Scientist: The surface this nanobody covers mixes hydrophobic and charged side chains, and belongs to an MmcQ/YjbR family DNA-binding protein from the Terrabacteria group.

The target sequence is: MTDTQLNRFINYAKTLNGSDIYYRESWGCYYFSLLGKSFGMLKPESLTLKGDPEENITLRDMYSDVTPGYYSNKVHWNSIALPTDQLSPEQIEKMILNSYTLVYANLSQKNKELINES

The starting nanobody is: QVQLQESGGGLVQPGGSLRLSCAASGFTESVFLMSWVRQAPGEGREWVSSISDSRGRTYYADSVKGRFTIARDNVKNTLYLLMDSLKSDDTAVYYCARYEGTGSSLFSWGQGTQVTVSS

The two are predicted to dock like this:
């Protein structure tokens, strides 16, 4: 059975300027990337996103479905267990946007201009 | 700006009951999933309970299962935590909270309401 929720998150990520969303066969996940830098990893059972360290801790305190990132630096990455009733799809999309924004903010000015021209 | 205001805390004896309320206002859209989080003196924050808005499904930390009940009144835009069989370990400041994701603050928190369980 197709998980329409997973497709929703993939389609949302594709709307972000300059994003490249693709399936990585060797890892078994969809990779959310911006100019070669990861801002997310999506599996049927989890979505892993970048966040500010203090905000990551707060999310783990608020939601039992949010835990330190499985494959990633645990300070900067959280994983959301899927499916979840603790967070709405809209809230998760805001987390995707926040992850994208953090990666964008760390790009060089030249790379930011390339994305803005898209 | 989203504002959350907790109330209903107080001093109770072990085995007692309390009902906490969280009034929510200032949302530009329907209120989404909300949680109760508590913080005991000298401790970190601990997730207590959450409620799903889509089906009213509820989730509880193991430490409170069977004793606490989370509920929401969509008309009043109010979240409740019904606490029964209270123990001294439940002594904490209780906050309602929500992840907003955007704006000047990513999170909405109330100021908290003190629950003290002692004989």
């Amino acid at each position: 059975m197709t998980d329409t929720q997973l497709n929703r998150f993939i389609n949302y990520a594709k709307t972000l300027n300059g994003s490249d969303i693709y399936y990585r066969e060797s890892w078994g996940c969809y990779y959310f990337s911006l100019l070669g830098k990861s801002f997310g990893m999506l599996k049927p059972e989890s979505l892993t996103l970048k966040g500010d360290p203090e905000e990551n801790i707060t999310l783990r305190d608020m939601y039992s479905d949010v835990t330190p990132g499985y494959y990633s630096n645990k300070v900067h990455w959280n994983s959301i267990a899927l499916p979840t009733d603790q967070l709405s799809p809209e809230q998760i999309e805001k987390m995707i946007l926040n992850s994208y924004t953090l990666v964008y903010a760390n790009l060089s000015q030249k790379n930011k201009e390339l994305i803005n021209e898209s | 700006q989203v504002q959350l205001q907790e109330s209903g805390g107080g001093l109770v004896q072990p085995g007692g009951s309390l009902r906490l309320s969280c009034a929510a206002s200032g949302f530009t859209e329907s209120v989404f999933l909300m949680s109760w989080v508590r913080q005991a003196p000298g401790e970190g924050r601990e997730w207590v309970s959450s409620i799903s808005d889509s089906r009213g499904r509820t989730y509880y930390a193991d430490s409170v299962k069977g004793r606490f009940t989370i509920a929401r009144d969509n008309v009043k835009n109010t979240l409740y935590l019904l606490m029964d069989s209270l123990k001294s370990d439940d002594t904490a400041v209780y906050y309602c909270a929500r992840y907003e994701g955007t704006g000047s603050s990513l999170f909405s928190w109330g100021q908290g309401t003190q629950v003290t369980v002692s004989s």

Numbering runs sequentially along each chain, with no antibody scheme. How do the two meet?

Colleague: The binder's Val37, Trp47, Ala97, Phe107 and Trp109 gather around target Met62, while CDR1 and CDR2 reach target Asp85 and its neighbours. All structures and binding effects here are computed estimates, which only experiments could confirm. Each variant is compared with the template, the best design so far.

Scientist: Is the binder weaker or stronger with G101D, in CDR3?

Colleague: Much weaker, by prediction. Gly101 only grazes target Lys94, and the variant has no reliable placement. Aspartate could in principle pair with lysine, but the loop may need glycine's small size or backbone freedom.

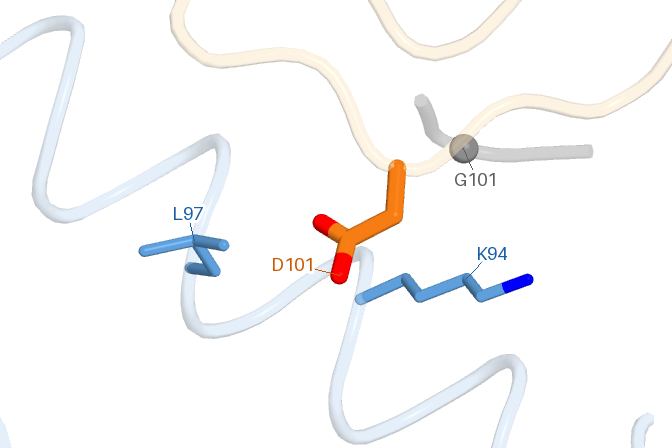
G101D near target Lys94 and Leu97, with the old residue gray, the new one orange and the target's residues blue. Throughout, dashed lines are the polar contacts of just the one model drawn; only those that persist from model to model count as bonds in the text.

Scientist: If we swap in Y99P, also in CDR3, does the binder hold on any differently?

Colleague: Yes, it is predicted to lose much of its hold. Tyr99 rests against target Leu59, Tyr63, Gln91 and Met95, and its backbone hydrogen-bonds to Tyr63 and Gln91. Proline lacks both the aromatic ring and a backbone NH, which may be why no convincing complex emerges.

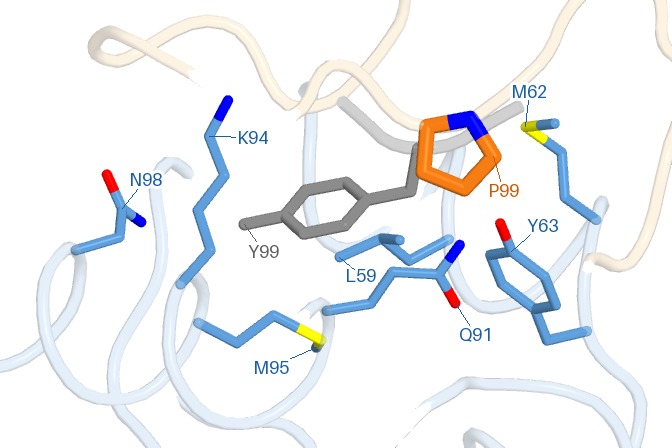
Y99P among target Leu59, Tyr63, Gln91 and Met95.

Scientist: Does the variant with L33I in CDR1 and S52I in CDR2 retain less affinity than the template?

Colleague: Yes, far less is expected. Leu33 lies along target Asp85 through Ser88, and Ser52 touches Asp85. The variant's position is uncertain. Branching close to the backbone might crowd this stretch, but neither substitution can be blamed alone.

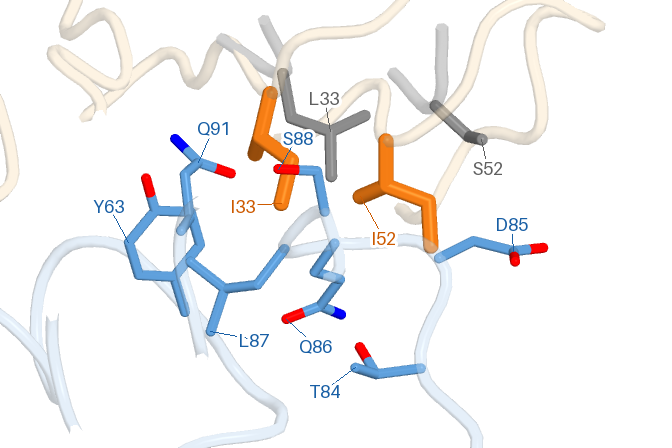
L33I and S52I laid onto the template's pose, near target Asp85 through Ser88.

Scientist: In your view, is S35I in CDR1 with S104M in CDR3 a gain or a loss?

Colleague: A large predicted gain, and this variant becomes the template. Ser35 hydrogen-bonds to the backbone of target Met62, whereas Ile35 makes hydrophobic contact with that residue. Ser104 has no steady partner, whereas Met104 lies against the target's helical Thr101, Leu102 and Ala105, and its backbone bonds to Asn98.

The binder also shifts. Trp47 trades target Ser64 for Asp61, and Tyr99 gains contact with target Lys94 and a hydrogen bond to Gln91's backbone. Leu33 leaves target Leu87, and Ser52 leaves target Asp85. The benefit could come from either substitution or from the fit they produce together.

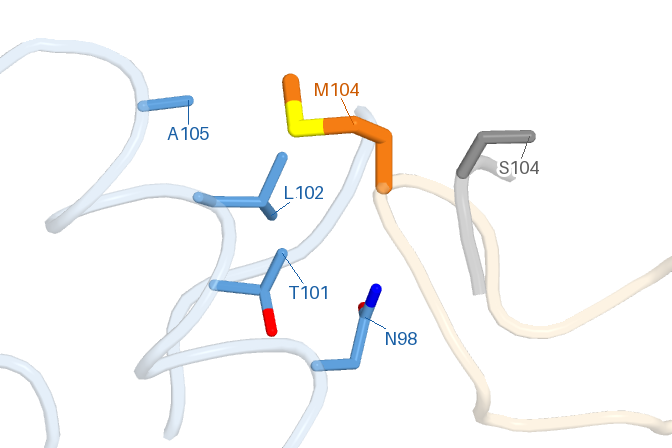
S104M beside target Asn98, Thr101, Leu102 and Ala105, with the old binder laid onto the new pose.

Scientist: Weaker or stronger with I35E, plus E100W in CDR3?

Colleague: Far weaker in the model, with no trustworthy arrangement. Ile35 sits against target Met62, while Glu100 only brushes target Lys94. A charge beside methionine may be costly, or tryptophan may be too bulky, and the pair doesn't separate these possibilities.

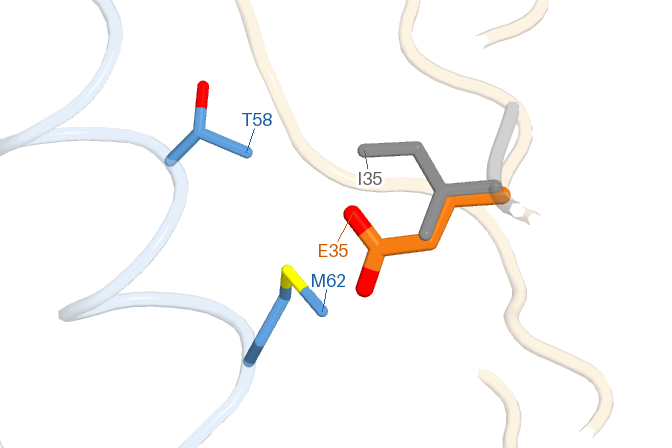
I35E laid onto the template's pose, near target Thr58 and Met62.

Scientist: Does Y99P change the hold of this newer template?

Colleague: Yes, the predicted hold drops sharply. Here Tyr99 touches target Gln91 and Lys94 and bonds to Gln91's backbone. The proline variant again cannot be placed reliably, suggesting that both arrangements need the tyrosine or a backbone shape that proline disallows.

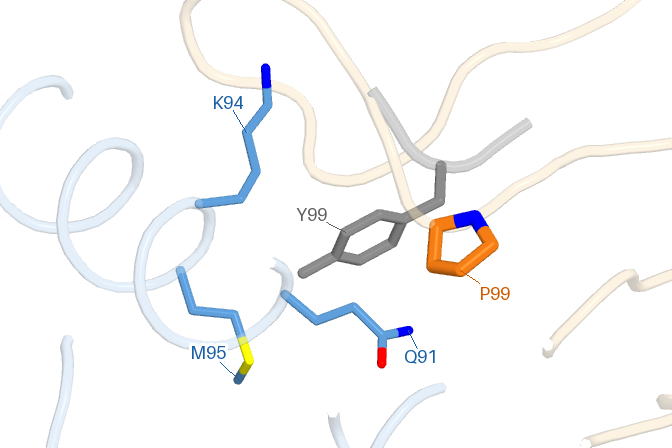
Y99P beside target Gln91, Lys94 and Met95.

Scientist: Does L33Y with F107R, in CDR3, retain less affinity?

Colleague: Yes, much less, as computed. Leu33 now only skims target Met62, Tyr63 and Gln91, but Phe107 presses against target Glu55 and Leu59 and bonds to Glu55 through its backbone. The new contacts are unresolved. Arginine may suit that partly hydrophobic spot poorly, though the larger tyrosine could also interfere.

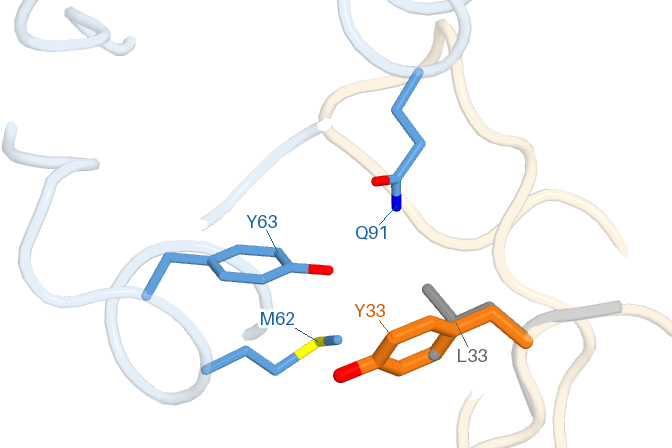
L33Y laid onto the template's pose, near target Met62, Tyr63 and Gln91.

Scientist: Would you call L106H, in CDR3, a gain or a loss?

Colleague: A large loss, going by the prediction. Leu106 nestles against target Met95 and Asn98, with a backbone hydrogen bond to Glu55. The variant finds no clear seat, perhaps because a polar, rigid ring replaces leucine poorly beside methionine.

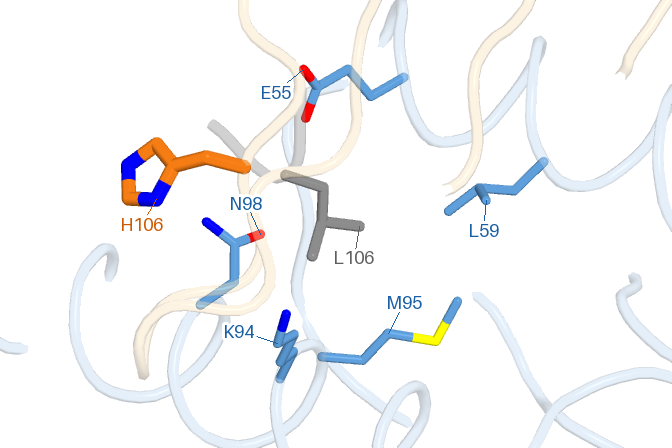
L106H laid onto the template's pose, near target Glu55, Met95 and Asn98.

Scientist: Weaker or stronger with its neighbour changed instead, S105R?

Colleague: Stronger, by prediction, so it is carried forward in the template. Ser105 hardly reaches target Glu55 and Asn98. Arg105 lies against target Asp52 and Glu55 and forms a salt bridge with Asp52, a loop residue. Its length and positive charge appear to suit this acidic patch.

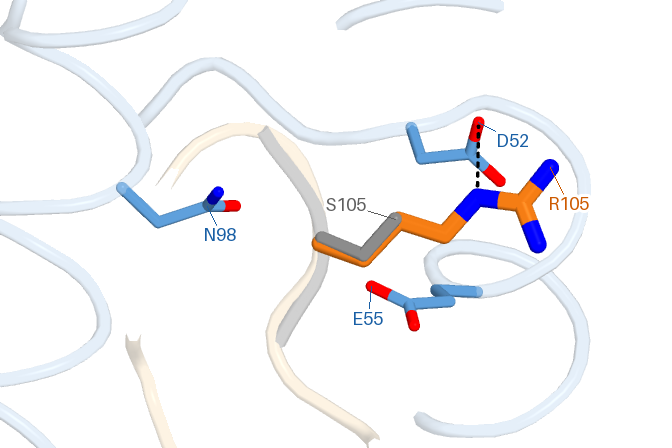
S105R beside target Asp52, Glu55 and Asn98.

Scientist: If we then swap in R105G, does the hold change?

Colleague: Yes, the modelled hold weakens. The salt bridge disappears, leaving glycine in faint contact with target Glu55 and Asn98. Binder Gly103 and Met104 also lose their backbone bonds to Asn98, and Met104 leaves target Leu102, so arginine may help steady the surrounding loop.

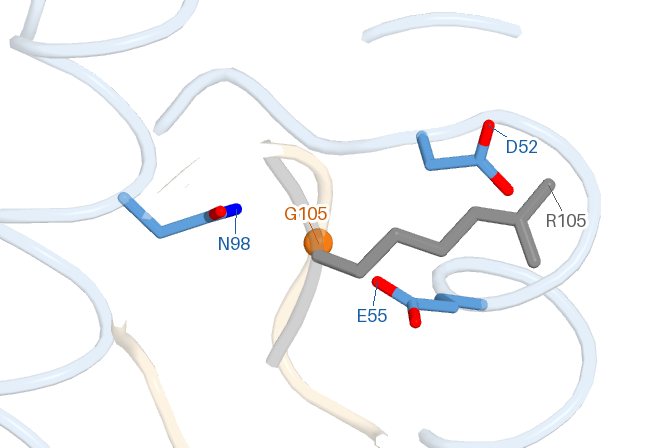
R105G beside target Asp52, Glu55 and Asn98.

Scientist: Does E100S with G103S, both in CDR3, retain less affinity?

Colleague: Yes, far less is predicted, and the variant's placement is unclear. In the template, the backbones of Glu100 and Gly103 bond to target Lys94 and Asn98, respectively. Serine could make such bonds too, so altered loop shape or lost charge is a plausible cause.

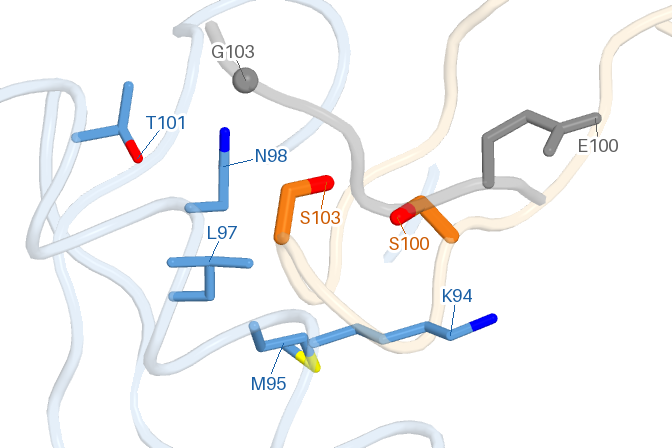
E100S and G103S laid onto the template's pose, near target Lys94 and Asn98.

Scientist: Is G103D alone a gain or a loss?

Colleague: A large computed loss. Asp103 loses glycine's bond to target Asn98 and finds no lasting partner, while framework Trp109 loses a hydrogen bond to target Glu55. The disturbance seems to spread beyond the substituted position.

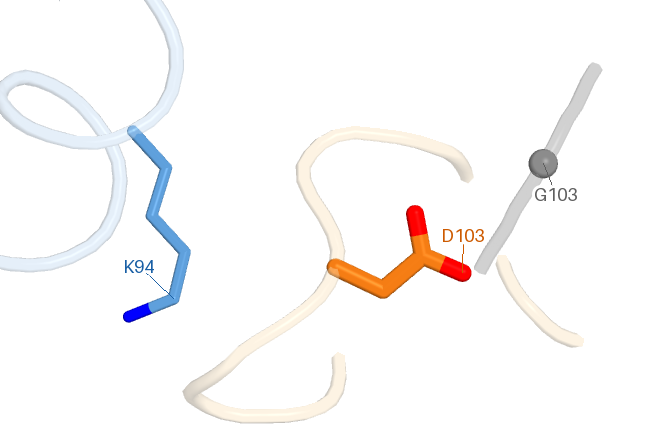
G103D near target Lys94, with the old binder laid onto the new pose.

Scientist: Weaker or stronger with the uncharged G103T?

Colleague: Much weaker, the model says. Where glycine bonds to target Asn98, threonine yields no dependable complex. Charge alone therefore seems an unlikely explanation, and a need for glycine's compactness or backbone angles would fit the serine, aspartate and threonine variants alike.

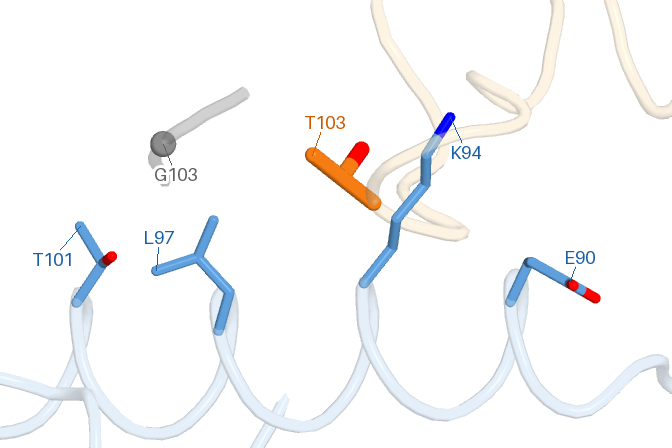
G103T laid onto the template's pose, near target Lys94, Leu97 and Thr101.

Scientist: Does the binder hold on differently with F107L?

Colleague: Yes, it is expected to hold far less well. Phe107 covers target Glu55, Leu59 and Met62, with its backbone bonded to Glu55. Leucine leaves the binding geometry uncertain, suggesting that hydrophobicity is insufficient without the broad, flat ring.

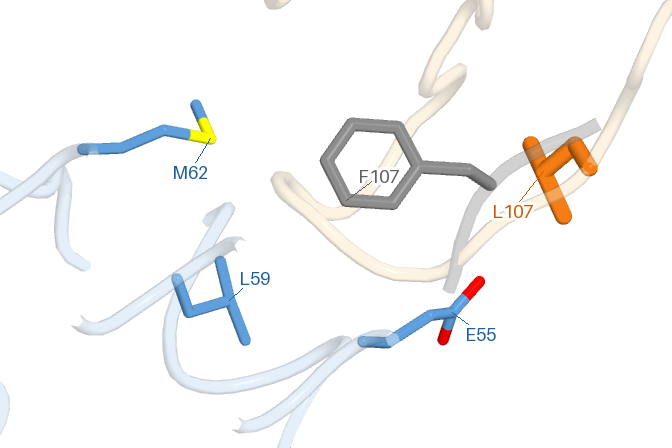
F107L laid onto the template's pose, near target Glu55, Leu59 and Met62.

Scientist: Does L106Y retain less affinity than the template?

Colleague: Yes, much less in the prediction. Tyr106 keeps the backbone bond to target Glu55 and the contact with Met95, while exchanging Asn98 for Leu59. Those contacts don't explain so large a drop, though with histidine also disfavored, a ring may fit poorly here.

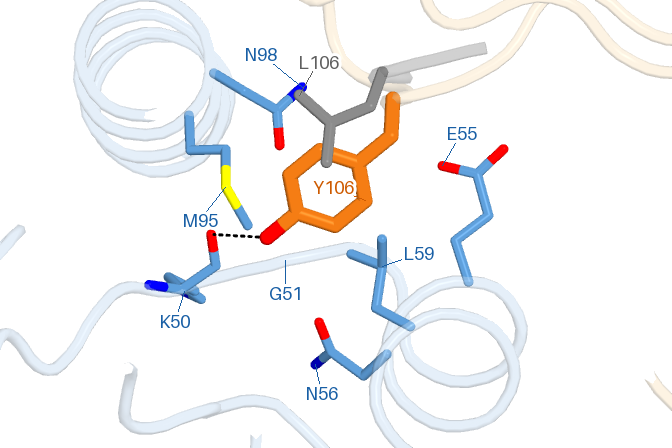
L106Y among target Glu55, Leu59, Met95 and Asn98.

Scientist: Do you see M104G as a gain or a loss?

Colleague: Seemingly neither. Predicted binding is about the same, and the template keeps Met104. Glycine gives up the packing against target Leu102 and Ala105 and only grazes the surface. Binder positions 103 and 104 lose their backbone bonds to target Asn98, but Arg105 gains one, which may compensate. The methionine side chain looks dispensable in this template.

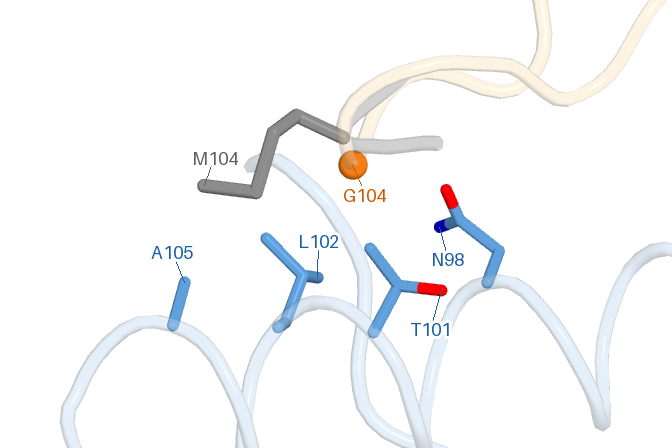
M104G beside target Asn98, Thr101, Leu102 and Ala105.

Scientist: Weaker or stronger with E100D and F107N together?

Colleague: Far weaker, as modelled, with no credible bound arrangement. Glu100 bonds to target Lys94 through its backbone, and aspartate keeps the charge on a shorter side chain. Asparagine removes Phe107's ring from target Leu59 and Met62. That loss would fit the F107L result, although E100D may contribute.

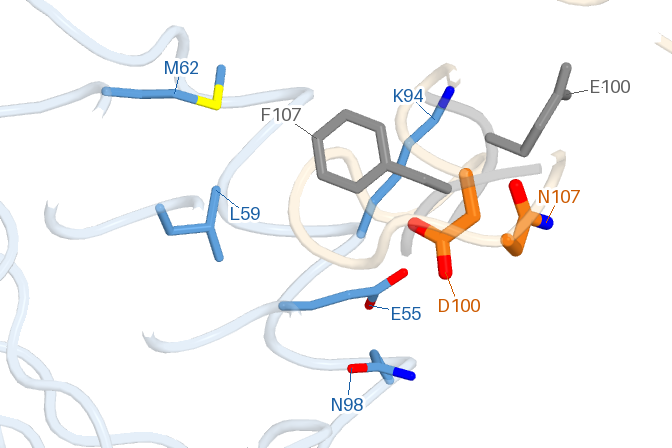
E100D and F107N laid onto the template's pose, near target Glu55, Leu59, Met62 and Lys94.

Scientist: Which design comes out best overall?

Colleague: The one carrying S35I, S104M and S105R. It is predicted to bind far better than the start, and its interface is modelled with confidence.

Its sequence is: QVQLQESGGGLVQPGGSLRLSCAASGFTESVFLMIWVRQAPGEGREWVSSISDSRGRTYYADSVKGRFTIARDNVKNTLYLLMDSLKSDDTAVYYCARYEGTGMRLFSWGQGTQVTVSS

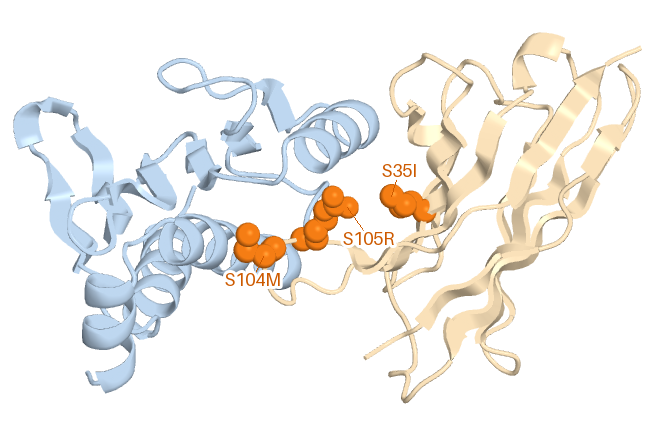
The whole final complex, with the target pale blue, the binder pale orange and the side chains from S35I, S104M and S105R as orange spheres.

Scientist: So what does this target want from a binder?

Colleague: The predictions favor hydrophobic cover for target Met62, supplied by binder Ile35, Trp47 and Phe107, and a long, positive side chain at binder position 105 to reach target Asp52. Elsewhere in CDR3 they favor particular shapes: phenylalanine at 107, leucine at 106 against target Met95, and tyrosine over proline at 99 beside target Gln91. Position 104 accepts methionine or glycine.

They also favor a CDR3 backbone that can hydrogen-bond to target Glu55, Lys94 and Asn98, with glycine kept at binder position 103 and, judging from the starting design, at 101. They argue against a ring at 106, removing the ring at 107 and, less certainly, a charge at 35.